Antibody Fv variants against the RNA-binding protein KhpA

KhpA is a bacterial RNA-binding protein. The site considered here covered its β-strands and the neighbouring helices and loops, a surface of mixed hydrophobic, polar and charged residues.

Target sequence: MHEDQQFLETLVKALVDHPEVVKTNRTVDEMGVLLTLDVHAEDMGKIIGRSGNTAKAIRTLLRVVGMKHDARVNLKINEPEGGRVSRDMEASMEPNGNDVPNEPKSLDQAIDDLKI

Starting Fv: VH: QVQLVQSGAEVKKPGASVKVSCKGSGYTFTDHDMHWVRQAPGQRLEWIGEILPNSGYTKYNQKFKGRVTLTVDISASTAYMELSSLRSEDTAVYYCARTLAANVIDIWGQGTLVTVSS VL: DVVMTQSPLSLPVTPGEPASISCRSSQSLDAPLQENPLNWYLQKPGQSPQLLIYGTSNRFSGVPDRFSGSGSGTDFTLKISRVEAEDVGVYYCMQDGYSPNTFGQGTKVEIK

Predicted complex (target, then binder):
């Protein structure tokens, strides 16, 4: 397993309540490395954090790891499957005073409501 | 060279279904996510959803939830979009598009016109 | 949904002159799922869209350096330093940091 992928898995597994379902995928092309991250729906809030600060921090660390190997490392955080996403997502996140949801819910809507 | 080649134009009646194909060539099909986007006459581009061939992950625009299904046939390097319960407002050009590692769309198919009329 | 609003919607230009297209989002694009999620596309007449700028300011491979992108938060700009005849078409901004991905209305650039 490449250093960047292993670092991401190790870091994320330390942050979440369901480390056993953390999955990553790694691909490479002319624009660099893409790491794709899947976590349990209840853990999305922990990965994103208030105002998206945790996700930004993870990206910053991955950029440093990539620079060691002269590589651009990009992170994609996959949303959990849609059927249960919005309600579970809101329940498990710590909002920081951004927008409040008032419409039909989805993962996308829950992320918008967090404004993080 | 990288190409996305879509199936031909279709004319459908309201209530029918359509399945548009998108064959990728010149690249490793499973290394790139596939998106679907449409453009109705006089309207902005509208994102339909995405599918990640290597994991089976799908994500749909809620506007189409329950009516759209994205699938892939990895052995044929082909993605499919099926849209059911067609309405006249579904008349549009439908595009497939793949992403690069920066998670941006770089290559679009030529588009497939779907016309829904009585 | 994040609403992307482009201005102007129609932009007649004289060849050799600069052009500027504004794109404003209904909420900040400091998004958690995707870093720098503002992209610009050009759809030339009769063609599929093509990528110009990704991540707000990065020129895609093969795009001439007369194209530049800038912005942050809710306000973004595409500039063409000297418009050429081959630059005609409809320019779209797009965000992919919030689902669903959403596009602006398009800005039609044409030679006057």
């Amino acid at each position: 397993m490449h250093e960047d992928q292993q670092f991401l898995e190790t870091l994320v597994k330390a942050l979440v309540d369901h480390p056993e379902v953390v999955k990553t995928n790694r691909t490479v092309d002319e624009m660099g490395v893409l790491l794709t991250l899947d976590v349990h729906a209840e853990d999305m809030g922990k990965i994103i954090g208030r105002s998206g600060n945790t996700a930004k921090a993870i990206r910053t660390l991955l950029r440093v790891v990539g620079m060691k190997h002269d590589a651009r490392v990009n992170l994609k955080i996959n949303e959990p499957e849609g059927g249960r996403v919005s309600r579970d997502m809101e329940a498990s996140m710590e909002p920081n005073g951004n927008d409040v949801p008032n419409e039909p819910k989805s993962l996308d809507q829950a992320i918008d409501d967090l404004k993080i | 060279q990288v190409q996305l080649v879509q199936s031909g134009a279709e004319v459908k009646k309201p209530g029918a279904s359509v399945k548009v194909s998108c064959k990728g060539s010149g690249y490793t099909f499973t290394d790139h996510d596939m998106h679907w986007v449409r453009q109705a006459p006089g309207q902005r581009l509208e994102w339909i959803g995405e599918i990640l061939p290597n994991s089976g992950y799908t994500k749909y625009n809620q506007k189409f939830k329950g009516r759209v299904t994205l699938t892939v046939d990895i052995s044929a390097s082909t993605a499919y979009m099926e849209l059911s319960s067609l309405r006249s407002e579904d008349t549009a050009v439908y595009y497939c598009a793949r992403t690069l590692a920066a998670n941006v769309i770089d290559i679009w198919g030529q588009g497939t016109l779907v016309t829904v009329s009585s | 949904d994040v609403v992307m609003t482009q201005s102007p919607l129609s932009l007649p230009v004289t060849p050799g002159e600069p052009a500027s297209i504004s794109c404003r989002s209904s909420q900040s694009l400091d998004a958690p799922l995707q870093e720098n999620p503002l992209n610009w596309y050009l759809q030339k007449p009769g063609q599929s869209p093509q990528l110009l700028i990704y991540g707000t300011s990065n020129r895609f491979s093969g795009v001439p350096d007369r194209f530049s992108g800038s912005g942050s938060g809710t306000d973004f700009t595409l500039k063409i330093s000297r418009v050429e005849a081959e630059d005609v078409g409809v320019y779209y901004c797009m965000q992919d940091g919030y689902s669903p991905n959403t596009f602006g209305q398009g800005t039609k650039v044409e030679i006057k």

All structures and mutation effects were computed, and none was measured in an experiment. Residues are numbered sequentially along each chain. Each variant was built on and compared with the parent sequence, meaning the best design up to that point.

Heavy-chain Thr99Leu changed a CDR-H3 residue that had no stable contact with the target. Predicted binding was much stronger, and the variant became the parent sequence. Leu99 lay against target Leu34 and Lys76, probably because its longer, nonpolar side chain could reach the leucine and the aliphatic stem of the lysine. The Fv also shifted, giving up some packing elsewhere while heavy-chain Arg98 formed a salt bridge with target Asp29 and heavy-chain His32 and Leu52 met target Thr27 and Asn25, respectively.

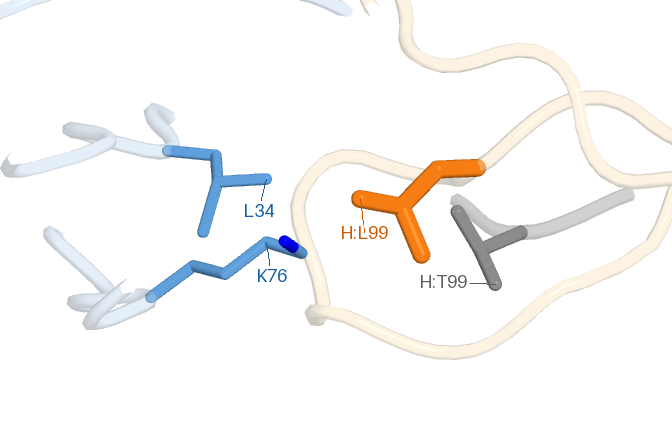
Heavy-chain Thr99Leu beside target Leu34 and Lys76, with the old side chain in gray, the new one in orange and target residues in blue. Dashes in these pictures mark polar contacts in a single prediction; only those that persist from model to model count as bonds in the text.

Light-chain Pro32Ser + Leu33Ile altered CDR-L1, where Pro32 had touched target Ile48 and Leu107, and Leu33 had touched target Glu79 and made a backbone hydrogen bond to target Arg59. The pair was predicted to be helpful and was carried forward. Ser32 made no lasting contact, but Ile33 kept the leucine's interactions and added target Ile48 and Ile77. Light-chain Gln34 now engaged target Lys76 and Ile77, although heavy-chain Asp33 lost its salt bridge to that lysine. Removing the proline may have let the loop settle around the isoleucine, but neither mutation was tested alone.

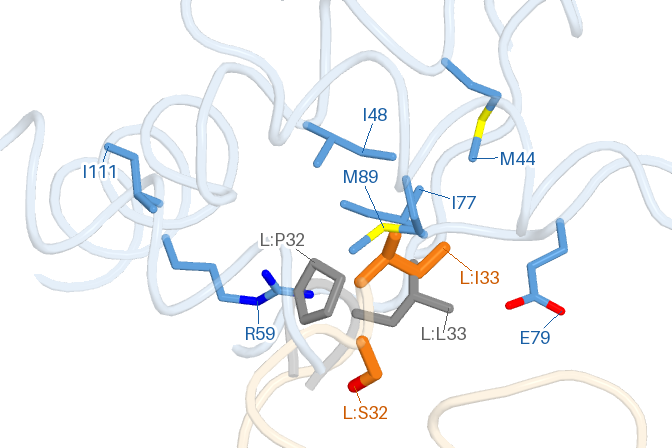
Light-chain Pro32Ser + Leu33Ile with target Ile48, Arg59, Ile77 and Glu79.

Heavy-chain Lys59Met + Ala102Ile replaced a CDR-H2 lysine that rested on target Glu79 and a CDR-H3 alanine that rested on target Met31. Predicted binding was much weaker, and the complex could not be modelled reliably. Isoleucine may have crowded CDR-H3, or the positive charge near target Glu79 may have mattered.

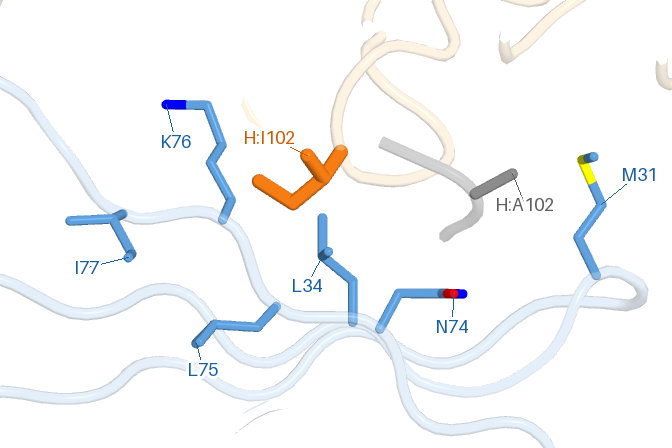
Heavy-chain Ala102Ile overlaid on the parent pose, with target Met31, Leu34 and Asn74.

Heavy-chain Ala101Lys + light-chain Gly97Lys put a lysine into each CDR3. Ala101 had nestled against target Met31, Gly32 and Val33, its backbone hydrogen-bonded to target Asp29 and Asn74, whereas Gly97 had no regular partner. The combination was predicted to be very harmful and gave no dependable pose. A long, charged side chain probably did not fit the close quarters around the alanine, though the light-chain mutation may have contributed.

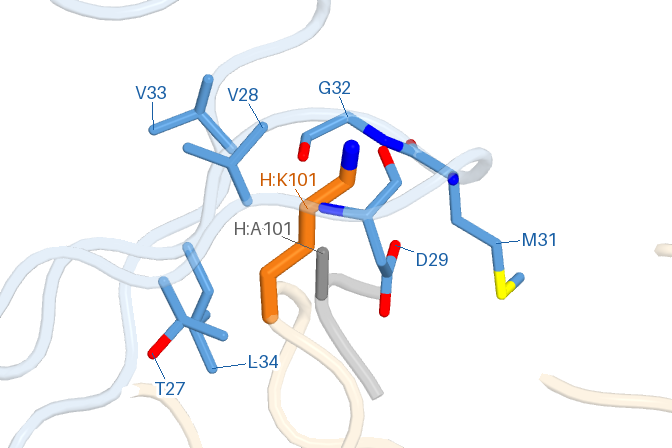
Heavy-chain Ala101Lys overlaid on the parent pose, with target Asp29, Met31, Gly32 and Val33.

Heavy-chain Ala101Tyr + Asn103Glu changed the same alanine along with a CDR-H3 asparagine that lay against target Leu34 and Lys76. This variant had much weaker predicted binding, and its placement on the target was uncertain. The aromatic ring may have been too large, and a carboxylate beside target Leu34 may have been costly to bury despite the nearby lysine.

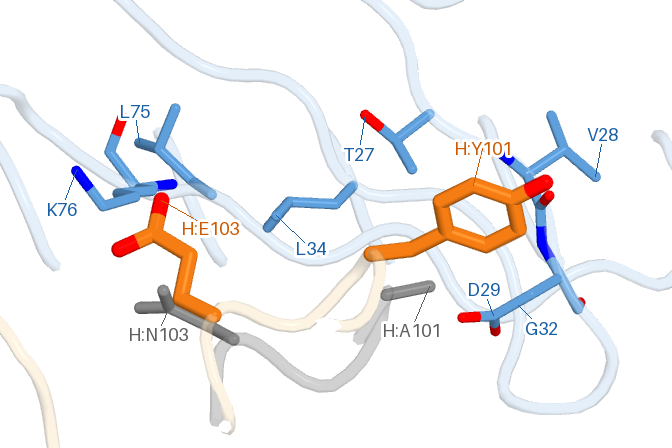
Heavy-chain Ala101Tyr + Asn103Glu overlaid on the parent pose, with target Asp29, Gly32, Leu34 and Lys76.

Light-chain Ile33Tyr + Gln34Val replaced the CDR-L1 isoleucine that touched target Ile48, Ile77 and Glu79, and the glutamine that lay along target Lys76 and hydrogen-bonded to the backbone of target Ile77. Predicted binding was far weaker, with no trustworthy structure to inspect. Valine cannot make a side-chain hydrogen bond, and tyrosine may have been too bulky or polar for the hydrophobic patch.

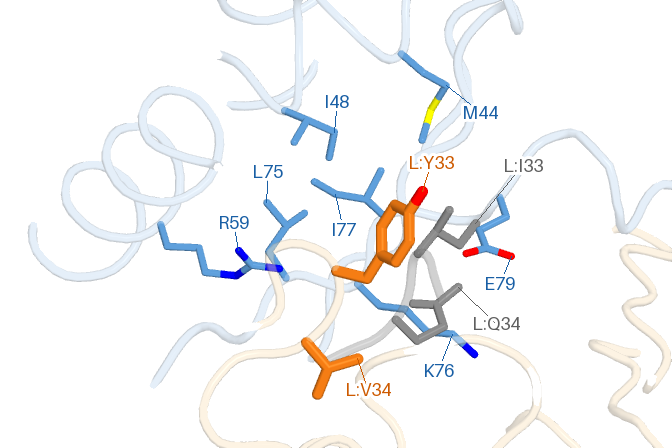
Light-chain Ile33Tyr + Gln34Val with target Ile48, Arg59, Lys76 and Ile77.

Heavy-chain Tyr57Asp + Leu99Glu introduced two acidic residues. Tyr57 in CDR-H2 had covered target Asn78 and hydrogen-bonded to the backbone of target Glu79, while Leu99 had touched target Leu34 and Lys76. The mutations were predicted to be very harmful together, and no reliable pose emerged. Both exchanged a packing side chain for a charge that prefers water, which could account for the loss.

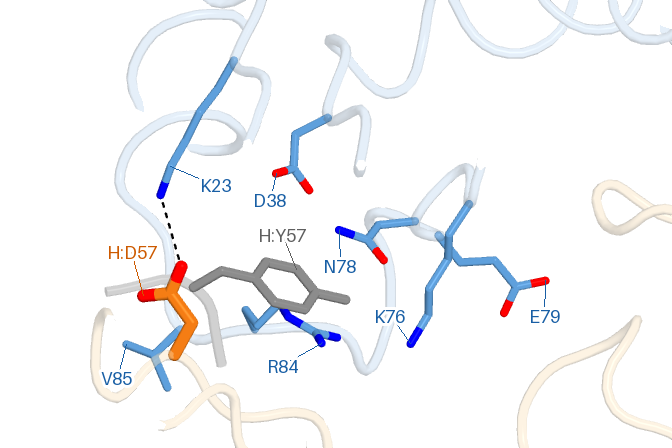
Heavy-chain Tyr57Asp with target Asp38, Asn78 and Glu79.

In heavy-chain Asp31Asn + light-chain Ser99Asp, the original CDR-H1 aspartate had hydrogen-bonded through its backbone to target Asn25 and Thr27, and the CDR-L3 serine had only grazed target Glu79. The pair was predicted to be harmless but offered no gain, so the parent sequence was kept. Asn31 preserved the hydrogen bonds, as expected of backbone interactions. Light-chain Asp99 sat near the like charge of target Glu79 without an evident net penalty.

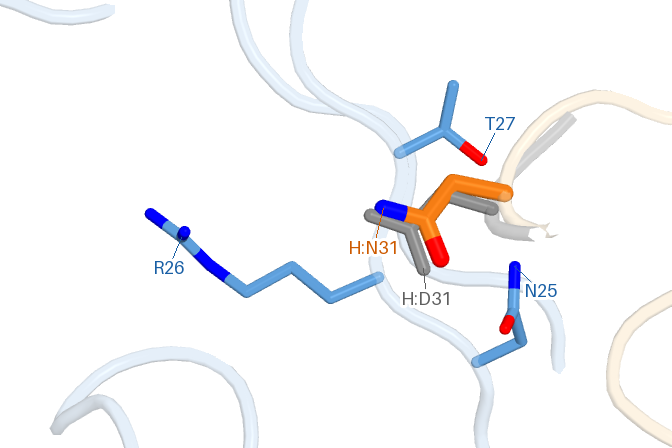
Heavy-chain Asp31Asn with target Asn25, Arg26 and Thr27.

Heavy-chain Glu50Arg reversed the charge of a CDR-H2 residue that had formed a salt bridge with target Lys76. Predicted binding became much weaker. Arg50 faced the lysine, the Fv moved, heavy-chain Tyr57 lost its hold on target Asn78 and Glu79, and heavy-chain Arg98 parted from target Asp29. Repulsion in place of attraction was the likely cause, perhaps compounded by the larger side chain.

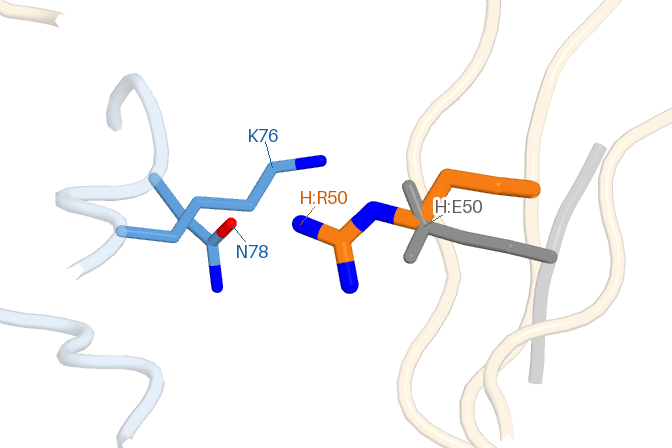
Heavy-chain Glu50Arg with target Lys76 and Asn78.

Heavy-chain Leu52Ile moved the branch point of a CDR-H2 side chain that leaned on target Asn25. It was predicted to be very harmful. In a shifted pose, Ile52 only brushed target Thr36 and Asn78, and heavy-chain His32, Asn54 and Arg98 lost their respective contacts with target Thr27, Asn25 and Asp29. Branching next to the backbone may have been the wrong shape for this spot.

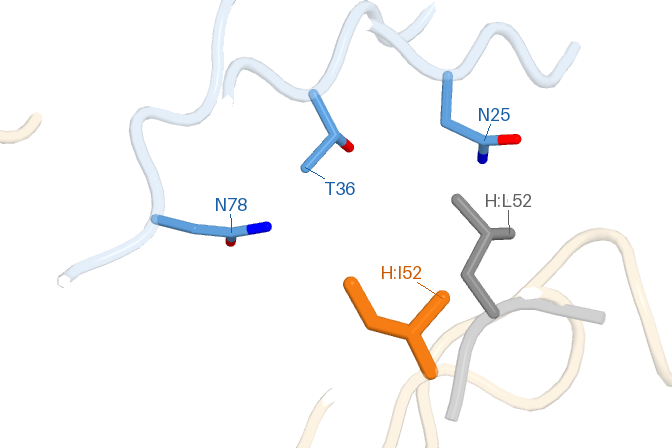
Heavy-chain Leu52Ile with target Asn25, Thr36 and Asn78.

Heavy-chain Leu52Ser put a small polar residue in place of that same contact with target Asn25. Predicted binding was weaker, though the loss was smaller than with isoleucine. Ser52 had no consistent partner, and the heavy-chain His32 and Arg98 contacts again disappeared. Serine probably left a gap, which may have been easier to accommodate than an ill-fitting branch.

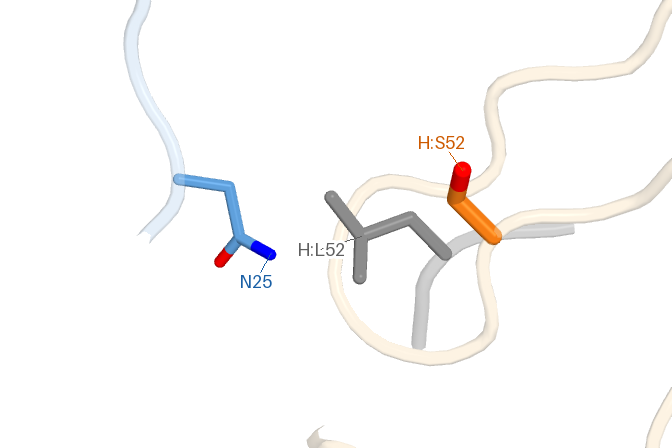
Heavy-chain Leu52Ser with target Asn25.

Heavy-chain Asn103Gly + light-chain Glu35Asp trimmed the asparagine that touched target Leu34 and Lys76, and a CDR-L1 glutamate that lay against target Arg59 and formed a salt bridge with target Arg63. The result was much weaker predicted binding. Gly103 scarcely reached target Leu34, while Asp35 stayed against target Arg59 but lost the salt bridge. Lost reach at either position could explain the outcome.

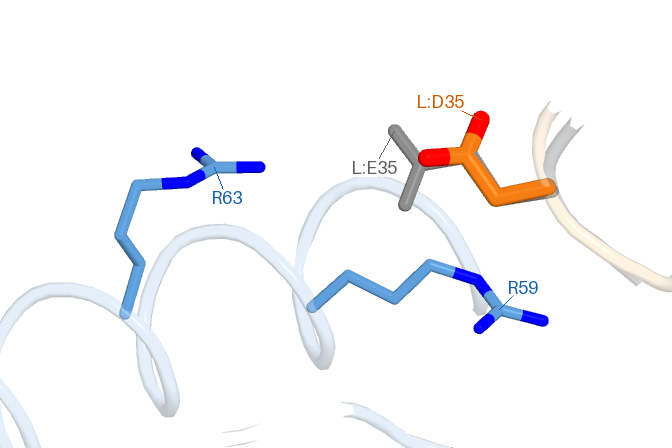
Light-chain Glu35Asp with target Arg59 and Arg63.

Heavy-chain Glu50Gln + light-chain Gln27Asp neutralized the partner of target Lys76 and added a charge at a CDR-L1 position with no stable contact. This was predicted to be very harmful. Gln50 hardly met the lysine, and several CDR-H3 contacts were lost. Asp27 gained a salt bridge to target Arg84 and the nearby light-chain backbone bonded to target Arg87, but these did not compensate. Together with Glu50Arg, the result suggested that heavy-chain position 50 needed its negative charge.

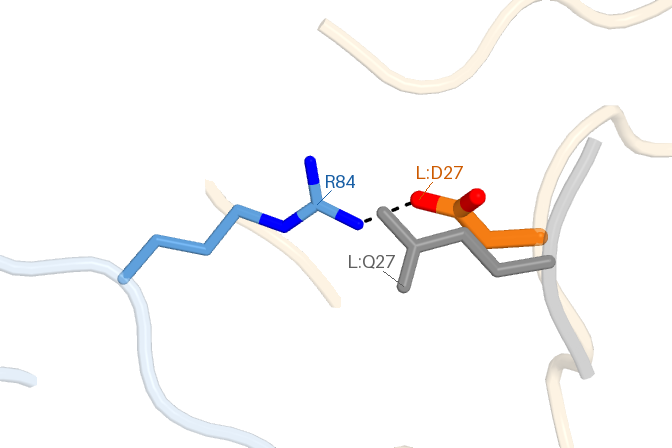
Light-chain Gln27Asp with target Arg84.

Heavy-chain Asn103Gly + light-chain Ile33Phe removed the side chain beside target Leu34 and Lys76 and enlarged the one on target Ile48, Ile77 and Glu79. Binding was predicted to be far weaker. The pose shifted, with Phe33 keeping the isoleucine's partners and Gly103 retaining only a faint contact with target Leu34. Because both variants containing this glycine fared badly, lost packing or added flexibility in CDR-H3 was a plausible cause, although the mutation was never isolated.

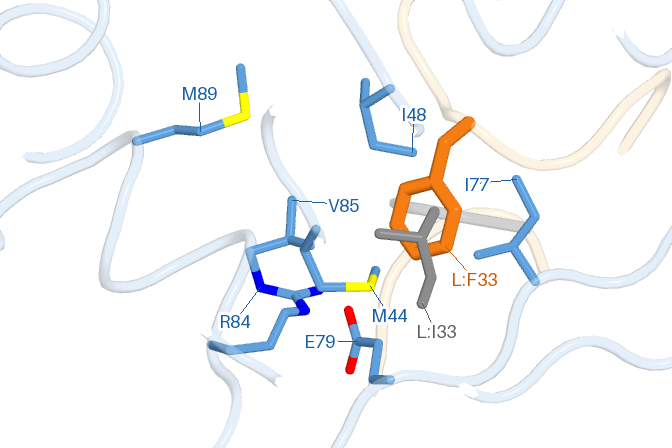
Light-chain Ile33Phe with target Met44, Ile48, Ile77 and Glu79.

Heavy-chain Thr58Ile + Leu100Ala changed a CDR-H2 threonine that skimmed target Glu81 and a CDR-H3 leucine that sat on target Met31. Predicted binding was stronger, and both mutations entered the parent sequence. Ile58 remained marginal, and Ala100 lay only loosely near target Asp29, Met31 and Leu34. The Fv shifted so that heavy-chain Asp31 packed against target Thr27 and heavy-chain Leu52 against target Thr36, although heavy-chain Asp106 approached the like charge of target Asp29. A smaller residue at position 100 may have allowed better seating, but the contacts did not clearly explain the gain or assign it to either mutation.

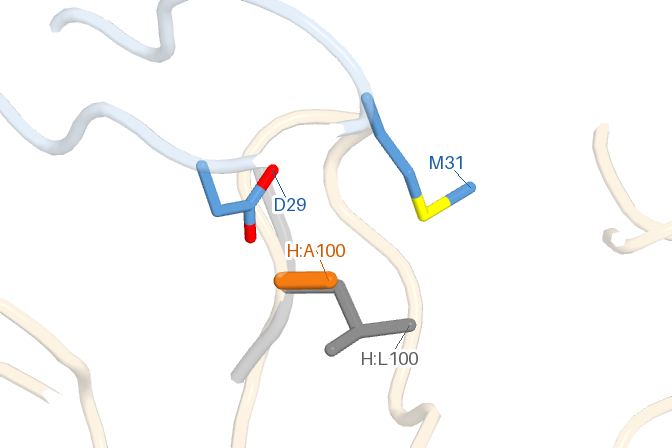
Heavy-chain Leu100Ala with target Asp29 and Met31.

Heavy-chain Tyr57Ser + Arg98Leu replaced the tyrosine at target Asn78 and Glu79 and the CDR-H3 arginine paired with target Asp29. The combination was predicted to be very harmful, and no convincing complex was obtained. Removing aromatic packing and a salt bridge together probably left too little to position the heavy chain.

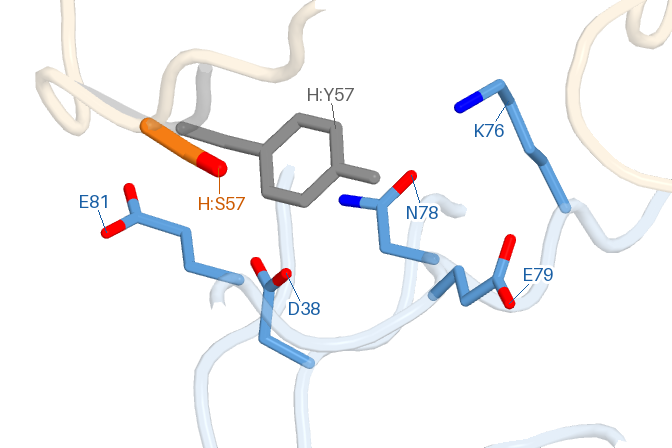
Heavy-chain Tyr57Ser overlaid on the parent pose, with target Lys76, Asn78 and Glu79.

Heavy-chain Leu52Phe + Val104Thr changed the leucine now touching target Asn25 and Thr36, and a CDR-H3 valine at the fringe of target Met31. Predicted binding was about the same, and the parent sequence was retained. Phe52 kept both partners and Thr104 stayed peripheral. As the pose shifted, hydrogen bonds to target Asn25 were lost and heavy-chain Asp33 regained its salt bridge with target Lys76. Like leucine, phenylalanine is hydrophobic and unbranched at the β-carbon, which may explain why it was tolerated.

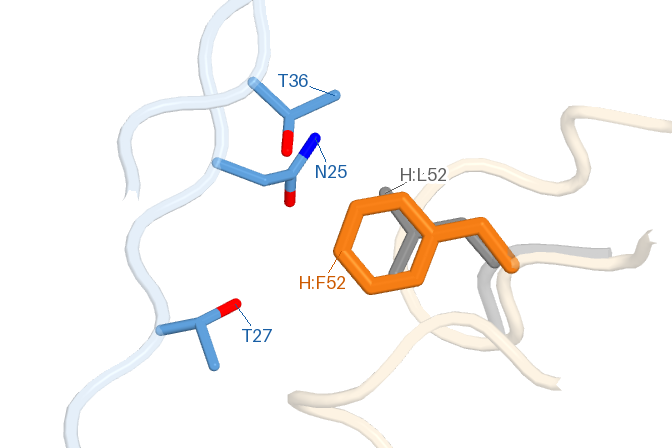
Heavy-chain Leu52Phe with target Asn25, Thr27 and Thr36.

The best design overall carried heavy-chain Thr58Ile + Thr99Leu + Leu100Ala and light-chain Pro32Ser + Leu33Ile. Its predicted binding was much stronger than that of the starting Fv, and its interface was modelled with confidence.

Best design: VH: QVQLVQSGAEVKKPGASVKVSCKGSGYTFTDHDMHWVRQAPGQRLEWIGEILPNSGYIKYNQKFKGRVTLTVDISASTAYMELSSLRSEDTAVYYCARLAAANVIDIWGQGTLVTVSS VL: DVVMTQSPLSLPVTPGEPASISCRSSQSLDASIQENPLNWYLQKPGQSPQLLIYGTSNRFSGVPDRFSGSGSGTDFTLKISRVEAEDVGVYYCMQDGYSPNTFGQGTKVEIK

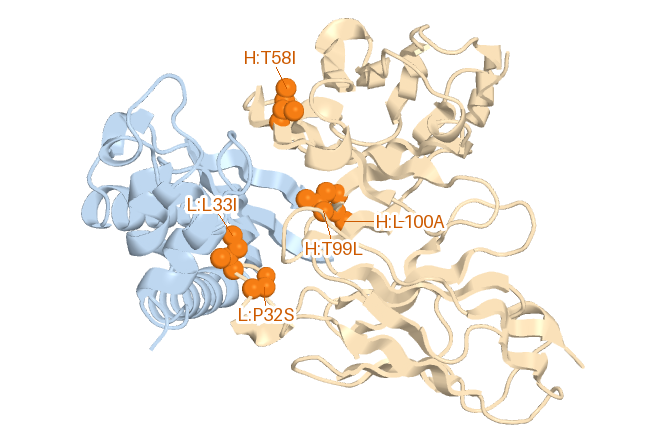
The whole final complex, with the target in pale blue, the Fv in pale orange and side chains that differ from the start as orange spheres.

Against this site, the predictions favored a compact CDR-H3 with a hydrophobic leucine at heavy-chain position 99, lying on target Leu34 and Lys76. They also favored an acidic residue at heavy-chain position 50 to pair with that lysine, and a hydrophobic residue without β-branching at heavy-chain position 52, over target Asn25 and Thr36. These preferences had support from single mutations.

The remaining preferences rested on paired mutations and were less certain. In the heavy chain they were an aromatic Tyr57 at target Asn78, a basic Arg98 opposite target Asp29, small residues at positions 100 to 102 around target Met31, and Asn103 beside target Leu34. In the light chain they were an aliphatic Ile33 on target Ile48 and Ile77, Gln34 to hydrogen-bond with the target backbone, and Glu35, long enough to reach target Arg63. The changes to avoid in the heavy chain were a neutral or positive residue at 50, isoleucine or serine at 52, a small residue at 57, an acid at 99, bulk at 101 or 102, and glycine or glutamate at 103. New polar contacts at the edge of the site were not predicted to make up for losses at its centre.